This worked example follows a nanobody of 122 residues as it is varied against threonylcarbamoyl-AMP synthase from Gammaproteobacteria, an enzyme that helps make the t6A modification of tRNA. Residues are numbered sequentially along each chain, not by an antibody scheme.

Target sequence: MIYLSSMHVETAVSTLKQGGILAYPTEAVWGLGCDPFNQQAVLKLLALKQRPMAKGLILIAANVEQVEPYLQLLSSQERERVIETWQNSKQPTTWVVPVNPDFPQWVRGEHLSVAIRVSAHPPVQAVCSAFGGAIISTSANITGQPTALTAEQIVTIFADGIDYILPASLGGQKNPSQIRDARTGAVLRPS

Starting nanobody: QVQLQESGGGLVQAGGSLRLSCAASGSNYFRLFEGWYRQAPGKEREFVATIFRLGSTKYADSVKGRFTISRDNAKNTVYLQMNSLKPEDTAVYYCAVEVLILTPGDEVETYWGQGTQVTVSS

Predicted starting complex, target first:
Amino acid sequence: MIYLSSMHVETAVSTLKQGGILAYPTEAVWGLGCDPFNQQAVLKLLALKQRPMAKGLILIAANVEQVEPYLQLLSSQERERVIETWQNSKQPTTWVVPVNPDFPQWVRGEHLSVAIRVSAHPPVQAVCSAFGGAIISTSANITGQPTALTAEQIVTIFADGIDYILPASLGGQKNPSQIRDARTGAVLRPS
Amino acid sequence: QVQLQESGGGLVQAGGSLRLSCAASGSNYFRLFEGWYRQAPGKEREFVATIFRLGSTKYADSVKGRFTISRDNAKNTVYLQMNSLKPEDTAVYYCAVEVLILTPGDEVETYWGQGTQVTVSS
């Protein structure tokens, strides 16, 4: 309810900081997230989804500042295009960016790249801003199964595996973000 | 629907202790918040303590170090242990539970206990 709304974001952040699994709404689908630099939390999330670590996961953030350290292998032109897209495009875009091999393998999987998205969706912005950084973003489903559309479905699918559900609404998008290659600009997955 | 059963209040001398309990019943919800608020005569209802799902806690500054919130998951009950009580702790104490209702619509509801009087005499 309105009087407890400030506690929703604080509870989500407390969950993330304690290595918990957060369910939260994005623009199009419910997502699962955790602290990307807490290995135990990420491995727990991968197990919950029955997702192989090799596939990698997406980072989602409130703003460019939170992800700019991960753009350092891009040329100035490539970086500028990525940032402009996140700031000015109405189409949610996930960029696949190159990273060093020492980037946490539990996030990048078998790749020397990581998928990154800056979200304009207010619930995501609130959580990431209060948390102070990017969080893991992945669809709320067991691998190979349909994505949850409601909090009730999330509880049905994952039972005790979800430590908190952010009580907020999906955004107005019908489809997940497009995915593009940061070096070439190519669309790897249209929305 | 969620129903809350509060107990444990009463009259105590300054320096004493009381333990409040709040048992929640009902089904088909995901608990978003659980904690305690209080309202002294002529004052606004104010936050006292909460326990987060993973066990960390938050307290109002006025009770920090004297009050302890805890939870028994098997009994679905939250406790507020109040030590070193002061006359200014005199208030009606309310258990508050916020839930996400697990039906189509994903509605958020807040439930309050009836209130438990705590009176601390000097």
């Amino acid at each position: 309810m309105i009087y407890l709304s400030s506690m929703h974001v604080e509870t989500a952040v407390s969950t993330l900081k304690q290595g918990g699994i957060l369910a939260y709404p994005t623009e199009a689908v419910w997502g699962l997230g955790c602290d990307p630099f807490n290995q135990q939390a990420v491995l727990k999330l991968l197990a919950l989804k029955q997702r192989p670590m090799a596939k990698g996961l997406i980072l989602i953030a409130a703003n460019v500042e939170q992800v700019e350290p991960y753009l350092q292998l891009l040329s100035s032109q490539e970086r500028e295009r990525v940032i402009e897209t996140w700031q000015n495009s109405k189409q949610p875009t996930t960029w696949v960016v190159p990273v060093n091999p020492d980037f946490p393998q539990w996030v990048r999987g078998e790749h020397l790249s990581v998928a990154i998205r800056v979200s304009a969706h207010p619930p995501v912005q609130a959580v990431c801003s209060a948390f102070g950084g990017a969080i893991i973003s992945t669809s709320a489903n067991i691998t190979g199964q349909p994505t949850a559309l409601t909090a009730e479905q999330i509880v049905t699918i994952f039972a005790d595996g979800i430590d908190y559900i952010l009580p907020a609404s999906l955004g107005g998008q019908k489809n997940p973000s497009q995915i593009r290659d940061a070096r070439t600009g190519a669309v790897l997955r249209p929305s | 629907q969620v129903q809350l059963q509060e107990s444990g209040g009463g009259l105590v001398q300054a320096g004493g202790s009381l333990r409040l309990s709040c048992a929640a019943s009902g089904s088909n919800y995901f608990r978003l918040f659980e904690g305690w608020y209080r309202q002294a005569p002529g004052k606004e209802r104010e936050f006292v303590a909460t326990i987060f799902r993973l066990g960390s806690t938050k307290y109002a500054d006025s009770v920090k170090g004297r009050f302890t919130i805890s939870r028994d998951n098997a009994k679905n009950t939250v406790y507020l242990q109040m030590n070193s009580l002061k006359p200014e702790d005199t208030a009606v104490y309310y258990c508050a539970v916020e839930v996400l209702i697990l039906t189509p619509g994903d509605e958020v509801e807040t439930y309050w206990g009836q209130g438990t009087q705590v009176t601390v005499s000097s």

In the starting model, CDR1 places Phe30 and Leu32 against target Tyr164, with Ile165 and Pro167 beside it, while Phe33 meets target Leu4 and Met7. CDR2 lies along a target helix: Phe52 covers Met7, Thr11 and Ser14, Leu54 reaches Thr15 and Gln18, and Lys58 pairs with Glu10. CDR3 spans from target His8, met by Glu98, to a second helix at Ala151, Glu152 and Val155, met by Leu100 and Leu102. All structures and outcomes here are computed by a prediction model; none has been confirmed by experiment.

Each variant is built on the incumbent, the best design so far, and replaces it only if predicted to be better.

### Variant 1: positions 32, 55, 56 and 106

The swaps are p.Leu32Asn/p.Gly55Met/p.Ser56Thr/p.Asp106Thr. In the incumbent, Leu32 (CDR1) rests on target Tyr164 and Pro167; Gly55 (CDR2) grazes Gln18; Ser56 (CDR2) hydrogen-bonds to Ser14 and Gln18; and Asp106 (CDR3) touches Thr150 and Ala151, with a hydrogen bond to the Ala151 backbone.

For this variant, we'd expect binding to be far weaker than the incumbent's, which stays. The model finds no reliable placement, so there are no new contacts to read. Polar Asn in place of apolar Leu32 may contribute, but the four swaps cannot be separated.

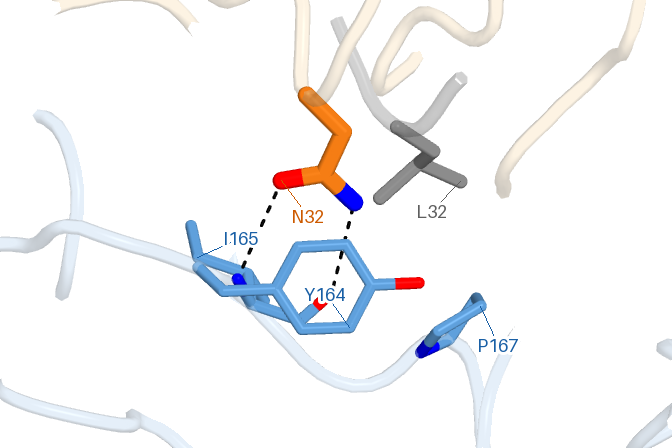
Close-up of p.Leu32Asn, old side chain gray and new one orange, near target Tyr164, Ile165 and Pro167 in blue. Dashes in these pictures mark polar contacts in a single prediction; the text follows the consensus of the predictions, so the two can differ.

### Variant 2: positions 30, 53, 98 and 102

Next come p.Phe30Ala/p.Arg53Gly/p.Glu98Asp/p.Leu102Tyr. Phe30 (CDR1) covers target Tyr164 and Ile165. Arg53 (CDR2) hydrogen-bonds to the backbone of Asp163. Glu98 (CDR3) touches Leu4 and hydrogen-bonds to His8, and Leu102 (CDR3) lies on Glu152 and Val155.

Consequence of the four swaps: greatly weakened binding, by prediction. The incumbent is kept. The binding pose is too uncertain to interpret; a plausible factor is the side-chain bulk lost at positions 30 and 53, though no single swap can be blamed.

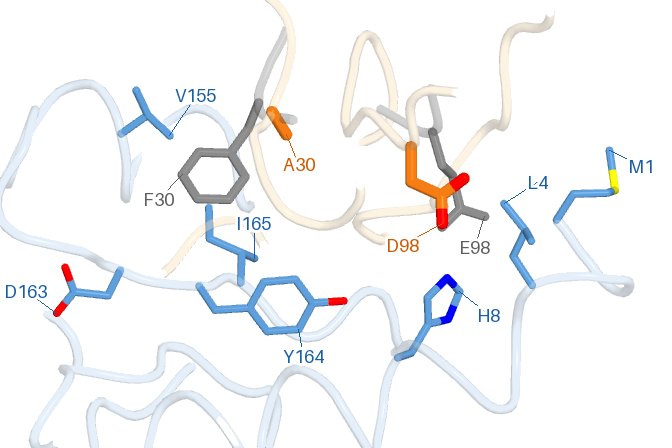
p.Glu98Asp and p.Phe30Ala, laid onto the earlier design's pose, with target Met1, Leu4, His8, Val155, Asp163, Tyr164 and Ile165.

### Variant 3: positions 53, 54, 98 and 102

This variant carries p.Arg53Tyr/p.Leu54Met/p.Glu98Ala/p.Leu102Val. Arg53, Glu98 and Leu102 make the contacts just described; Leu54 (CDR2) nestles among target Thr15, Gln18 and Asp163.

The interaction made by this variant is predicted to lose much of its strength against the incumbent, which remains in place. Again the model commits to no clear pose. Ala98 cannot make the side-chain hydrogen bond that Glu98 makes to His8, which may be part of the cost.

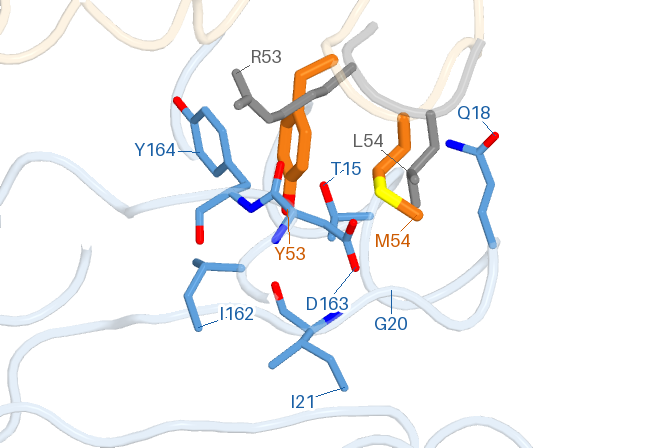
p.Leu54Met and p.Arg53Tyr, laid onto the earlier design's pose, with target Thr15, Gln18, Gly20, Ile21, Ile162, Asp163 and Tyr164.

### Variant 4: positions 30, 33, 54 and 100

The swaps are p.Phe30Leu/p.Phe33Ile/p.Leu54Ile/p.Leu100Asn. Phe30 covers target Tyr164 and Ile165, Phe33 (CDR1) meets Leu4 and Met7, Leu54 sits by Thr15, Gln18 and Asp163, and Leu100 (CDR3) contacts Ala151 and Ile165.

The predicted result is much weaker binding than the incumbent's, so nothing is carried forward. With no dependable pose, the cause stays open. Three swaps keep an apolar side chain; the fourth puts polar Asn where Leu100 met apolar residues, a possible contributor.

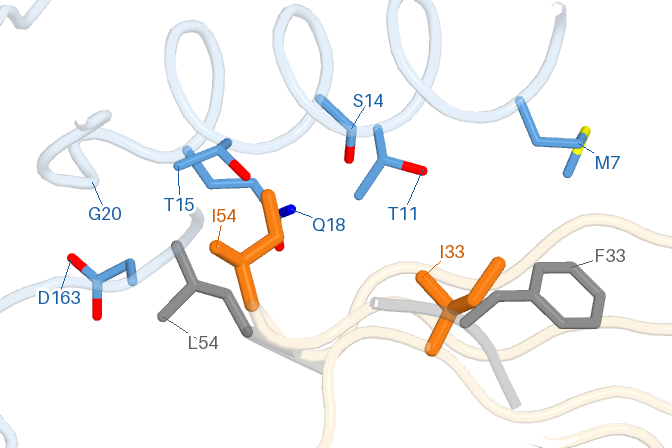
p.Leu54Ile and p.Phe33Ile, laid onto the earlier design's pose, with target Met7, Thr11, Ser14, Thr15, Gln18, Gly20 and Asp163.

### Variant 5: positions 30, 33, 100 and 102

Here p.Phe30Met/p.Phe33His/p.Leu100Lys/p.Leu102His are combined. The old residues form an apolar series: Phe30 on target Tyr164 and Ile165, Phe33 on Leu4 and Met7, Leu100 on Ala151 and Ile165, Leu102 on Glu152 and Val155.

Taken together, the swaps appear to disfavor predicted binding strongly, and the incumbent stands. The variant's placement is unresolved. Introducing charged Lys and polar His at apolar contacts is a likely, though unisolated, source of loss.

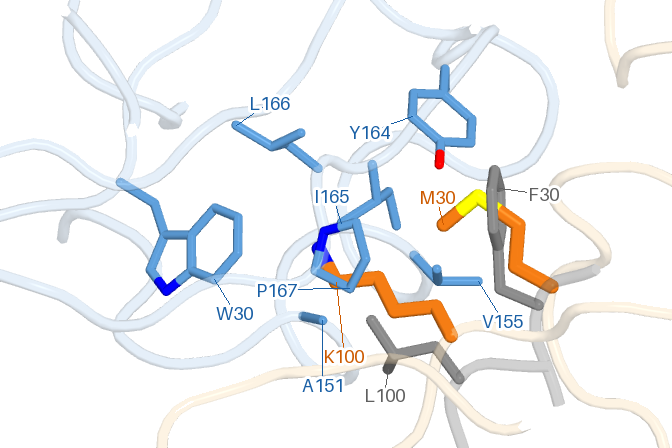
p.Phe30Met and p.Leu100Lys, laid onto the earlier design's pose, with target Trp30, Ala151, Val155, Tyr164, Ile165, Leu166 and Pro167.

### Variant 6: position 32

A single swap, p.Leu32Phe, changes the CDR1 residue that rests on target Tyr164 and Pro167.

Against the target, the p.Leu32Phe form is predicted to perform far worse than the incumbent, which is retained. The model offers no firm pose. Phe is also apolar but larger, so the space beside Tyr164 and Pro167 may not admit a bulky ring.

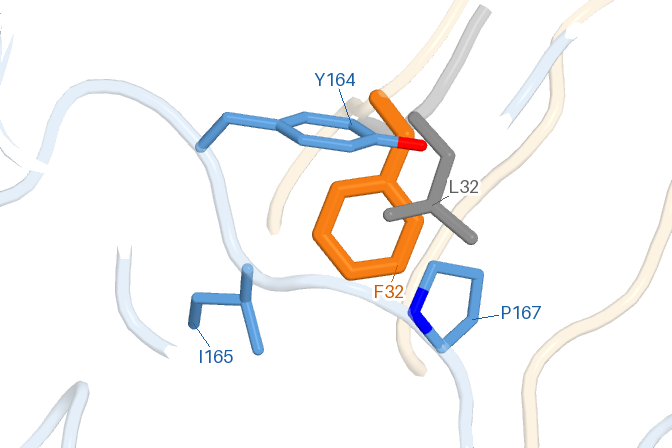
p.Leu32Phe beside target Tyr164, Ile165 and Pro167.

### Variant 7: position 54

The swap is p.Leu54Ser. In CDR2, Leu54 fits against target Thr15, Gln18 and Asp163.

For the p.Leu54Ser variant, we'd expect binding to be far weaker than the incumbent's, so Leu54 stays. No settled pose emerges. Ser is smaller and polar, and probably cannot replace the apolar contact Leu54 supplies.

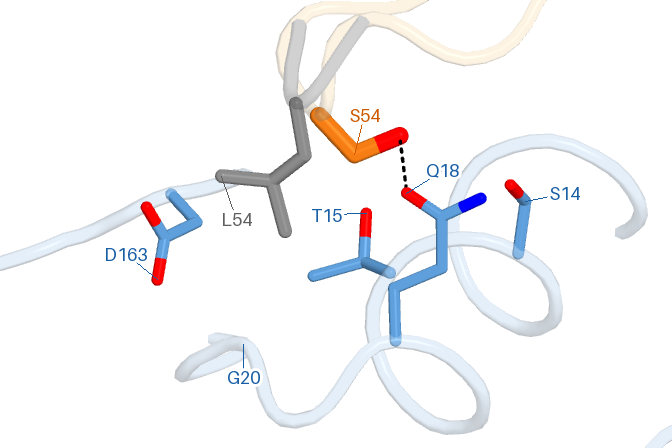
p.Leu54Ser near target Ser14, Thr15, Gln18, Gly20 and Asp163.

### Variant 8: positions 52, 100, 102 and 106

The swaps are p.Phe52Trp/p.Leu100Ile/p.Leu102Ala/p.Asp106Glu. Phe52 (CDR2) covers target Met7, Thr11 and Ser14. Leu100 meets Ala151 and Ile165, Leu102 meets Glu152 and Val155, and Asp106 touches Thr150 and Ala151 and hydrogen-bonds to the Ala151 backbone.

Consequence of the combination: greatly weakened binding, as modelled. The incumbent continues. The pose cannot be trusted in detail; Ala102 offers less apolar surface than Leu, one possible reason among four swaps.

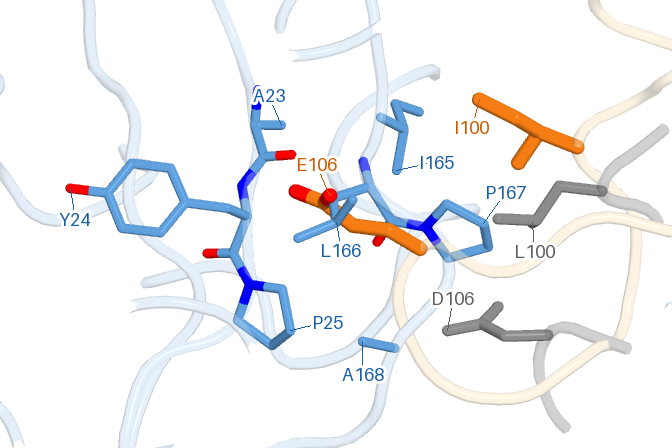
p.Asp106Glu and p.Leu100Ile, laid onto the earlier design's pose, with target Ala23, Tyr24, Pro25, Ile165, Leu166, Pro167 and Ala168.

### Variant 9: position 54

Position 54 is varied again, now with p.Leu54Ala. The Leu being replaced touches target Thr15, Gln18 and Asp163.

The interaction made by the p.Leu54Ala variant is predicted to lose much of its strength against the incumbent, which is unchanged. Its pose is likewise indistinct. Ala is apolar but short, which suggests that position 54 needs size as well as apolar character.

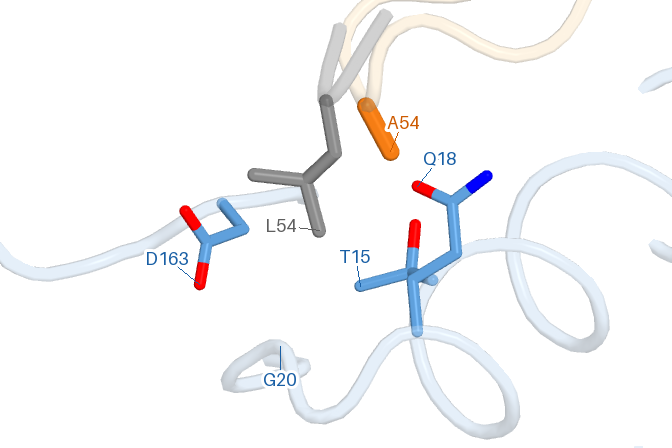
p.Leu54Ala near target Thr15, Gln18, Gly20 and Asp163.

### Variant 10: positions 30, 98, 106 and 110

This variant joins p.Phe30Met/p.Glu98Thr/p.Asp106Met/p.Thr110Tyr. Phe30 lies on target Tyr164 and Ile165; Glu98 touches Leu4 and hydrogen-bonds to His8; Asp106 touches Thr150 and Ala151 and hydrogen-bonds to the Ala151 backbone; Thr110 (CDR3) touches Leu4.

The variant is predicted to show much weaker binding than the incumbent, which is kept. The model gives no interface worth reading. Losing the negative charge of Glu98 near His8 may matter, but the swaps are confounded.

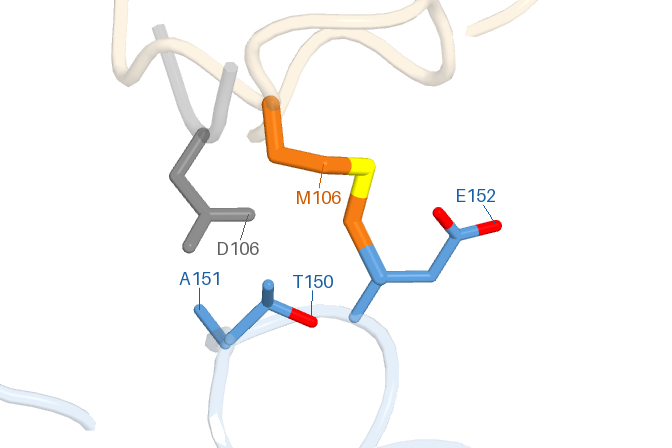
p.Asp106Met near target Thr150, Ala151 and Glu152.

### Variant 11: position 106

Now p.Asp106Leu is made alone. Asp106 touches target Thr150 and Ala151 and hydrogen-bonds to the Ala151 backbone.

Taken on its own, p.Asp106Leu appears to favor predicted binding, and it becomes the incumbent. Leu106 gives up the hydrogen bond and instead meets target Ile2 and Ala168; Val108 also gains Ile2, while Phe33 and Tyr37 lose Leu4. The likely reason is that an apolar side chain suits these apolar neighbors better than a charged one.

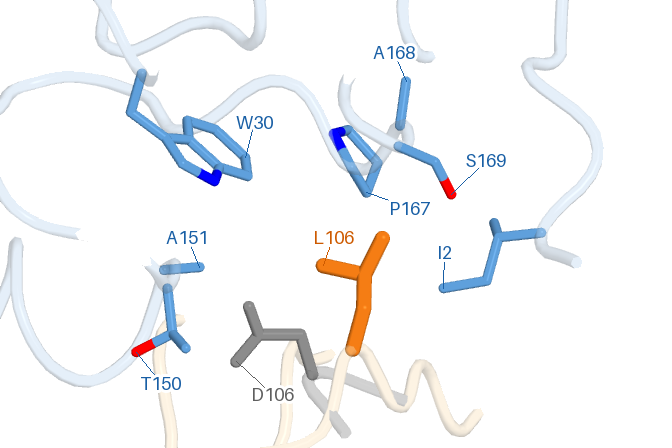
p.Asp106Leu near target Ile2, Trp30, Thr150, Ala151, Pro167, Ala168 and Ser169.

### Variant 12: positions 34, 52, 56 and 103

Built on Leu106, this variant adds p.Glu34Met/p.Phe52Ile/p.Ser56Ala/p.Thr103Gly. Glu34 (CDR1) has no steady target contact. Phe52 covers target Met7, Thr11 and Ser14, Ser56 hydrogen-bonds to Ser14 and Gln18, and Thr103 (CDR3) only brushes Glu152.

Against the target, this form is predicted to perform better than the incumbent, and all four swaps are carried forward. Yet Ile52 keeps only Ser14, Ala56 rests on Gln18 without the hydrogen bonds, Met34 still has no steady contact, and Gly103 only skims Thr150 and Glu152. The contacts therefore do not explain the gain, and no one swap can claim it.

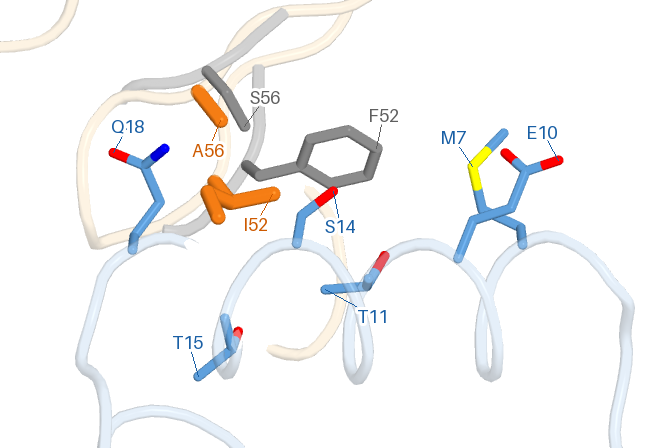
p.Phe52Ile and p.Ser56Ala near target Met7, Glu10, Thr11, Ser14, Thr15 and Gln18.

### Variant 13: positions 56, 100, 102 and 106

The swaps are p.Ala56Gly/p.Leu100Met/p.Leu102Phe/p.Leu106Pro. Ala56 rests on target Gln18, Leu100 on Ala151 and Ile165, Leu102 on Glu152 and Val155, and Leu106 on Ile2, Pro167 and Ala168.

For this variant, we'd expect binding to be weaker than the incumbent's, which remains. Met100 shifts to Ile165 and Pro167, and Phe102 adds Ala151, but Gly56 scarcely meets Gln18 and Pro106 retains only a faint touch on Ile2. The reduced apolar contact at 106 may outweigh the gain at 102, though the swaps came together.

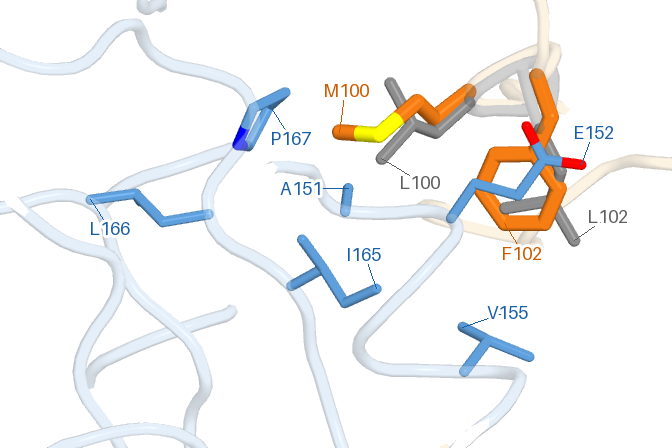
p.Leu102Phe and p.Leu100Met near target Ala151, Glu152, Val155, Ile165, Leu166 and Pro167.

### Variant 14: position 58

The swap is p.Lys58Thr. Lys58, in CDR2, forms a salt bridge with target Glu10.

Consequence of p.Lys58Thr: weakened binding, by prediction, so Lys58 stays. Thr58 has no steady target contact. Uncharged Thr cannot form the salt bridge, the probable reason for the loss.

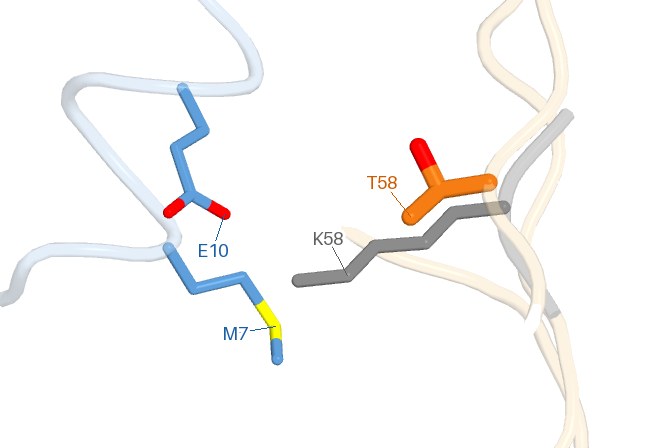
p.Lys58Thr near target Met7 and Glu10.

### Variant 15: position 98

The swap is p.Glu98Asp, made alone. Glu98, in CDR3, both touches target His8 and hydrogen-bonds to it.

The interaction made by the p.Glu98Asp variant is predicted to lose strength against the incumbent, which is retained. Asp98 keeps the hydrogen bond but not the closer packing. Leu32 gains His8 and Val108 gains Pro167, while Leu100 loses Ala151. Asp has the same charge but is shorter, so reach is a likely factor.

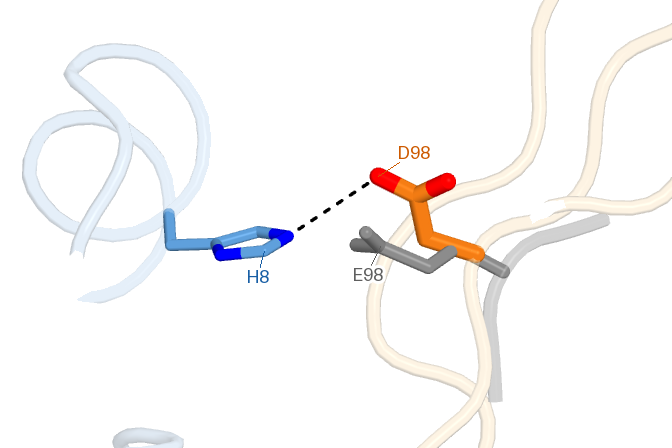
p.Glu98Asp beside target His8.

### What this target wants from a binder

The best design overall is the one from variant 12, with Leu106 from variant 11 beneath it. It is predicted to bind far better than the starting nanobody.

Final nanobody: QVQLQESGGGLVQAGGSLRLSCAASGSNYFRLFMGWYRQAPGKEREFVATIIRLGATKYADSVKGRFTISRDNAKNTVYLQMNSLKPEDTAVYYCAVEVLILGPGLEVETYWGQGTQVTVSS

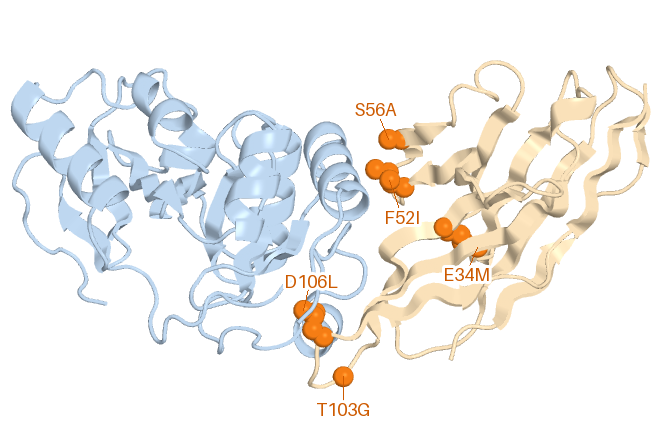
The whole final complex, target pale blue and nanobody pale orange, with the side chains that differ from the start as orange spheres.

The predictions favor an apolar binder surface bordered by a few charged contacts. The clearest lessons come from single swaps. Position 54 should stay Leu beside target Thr15, Gln18 and Asp163, since Ser and Ala are both predicted to fare far worse. Position 32 favors Leu over the larger Phe near Tyr164 and Pro167. Position 106 favors Leu over Asp, facing Ile2, Pro167 and Ala168. Position 58 wants Lys opposite Glu10, and position 98 wants Glu, not the shorter Asp, at His8.

Other lessons are tentative. Phe30, Phe33, Arg53, Leu100 and Leu102 all contact the target in the final model, but they were only ever changed alongside other residues, in variants predicted to be worse. Keeping them is prudent, not proven necessary. The benefit of Met34, Ile52, Ala56 and Gly103 belongs to the set. Above all, the predictions advise against trimming Leu54, crowding Leu32 or removing the charge at Lys58.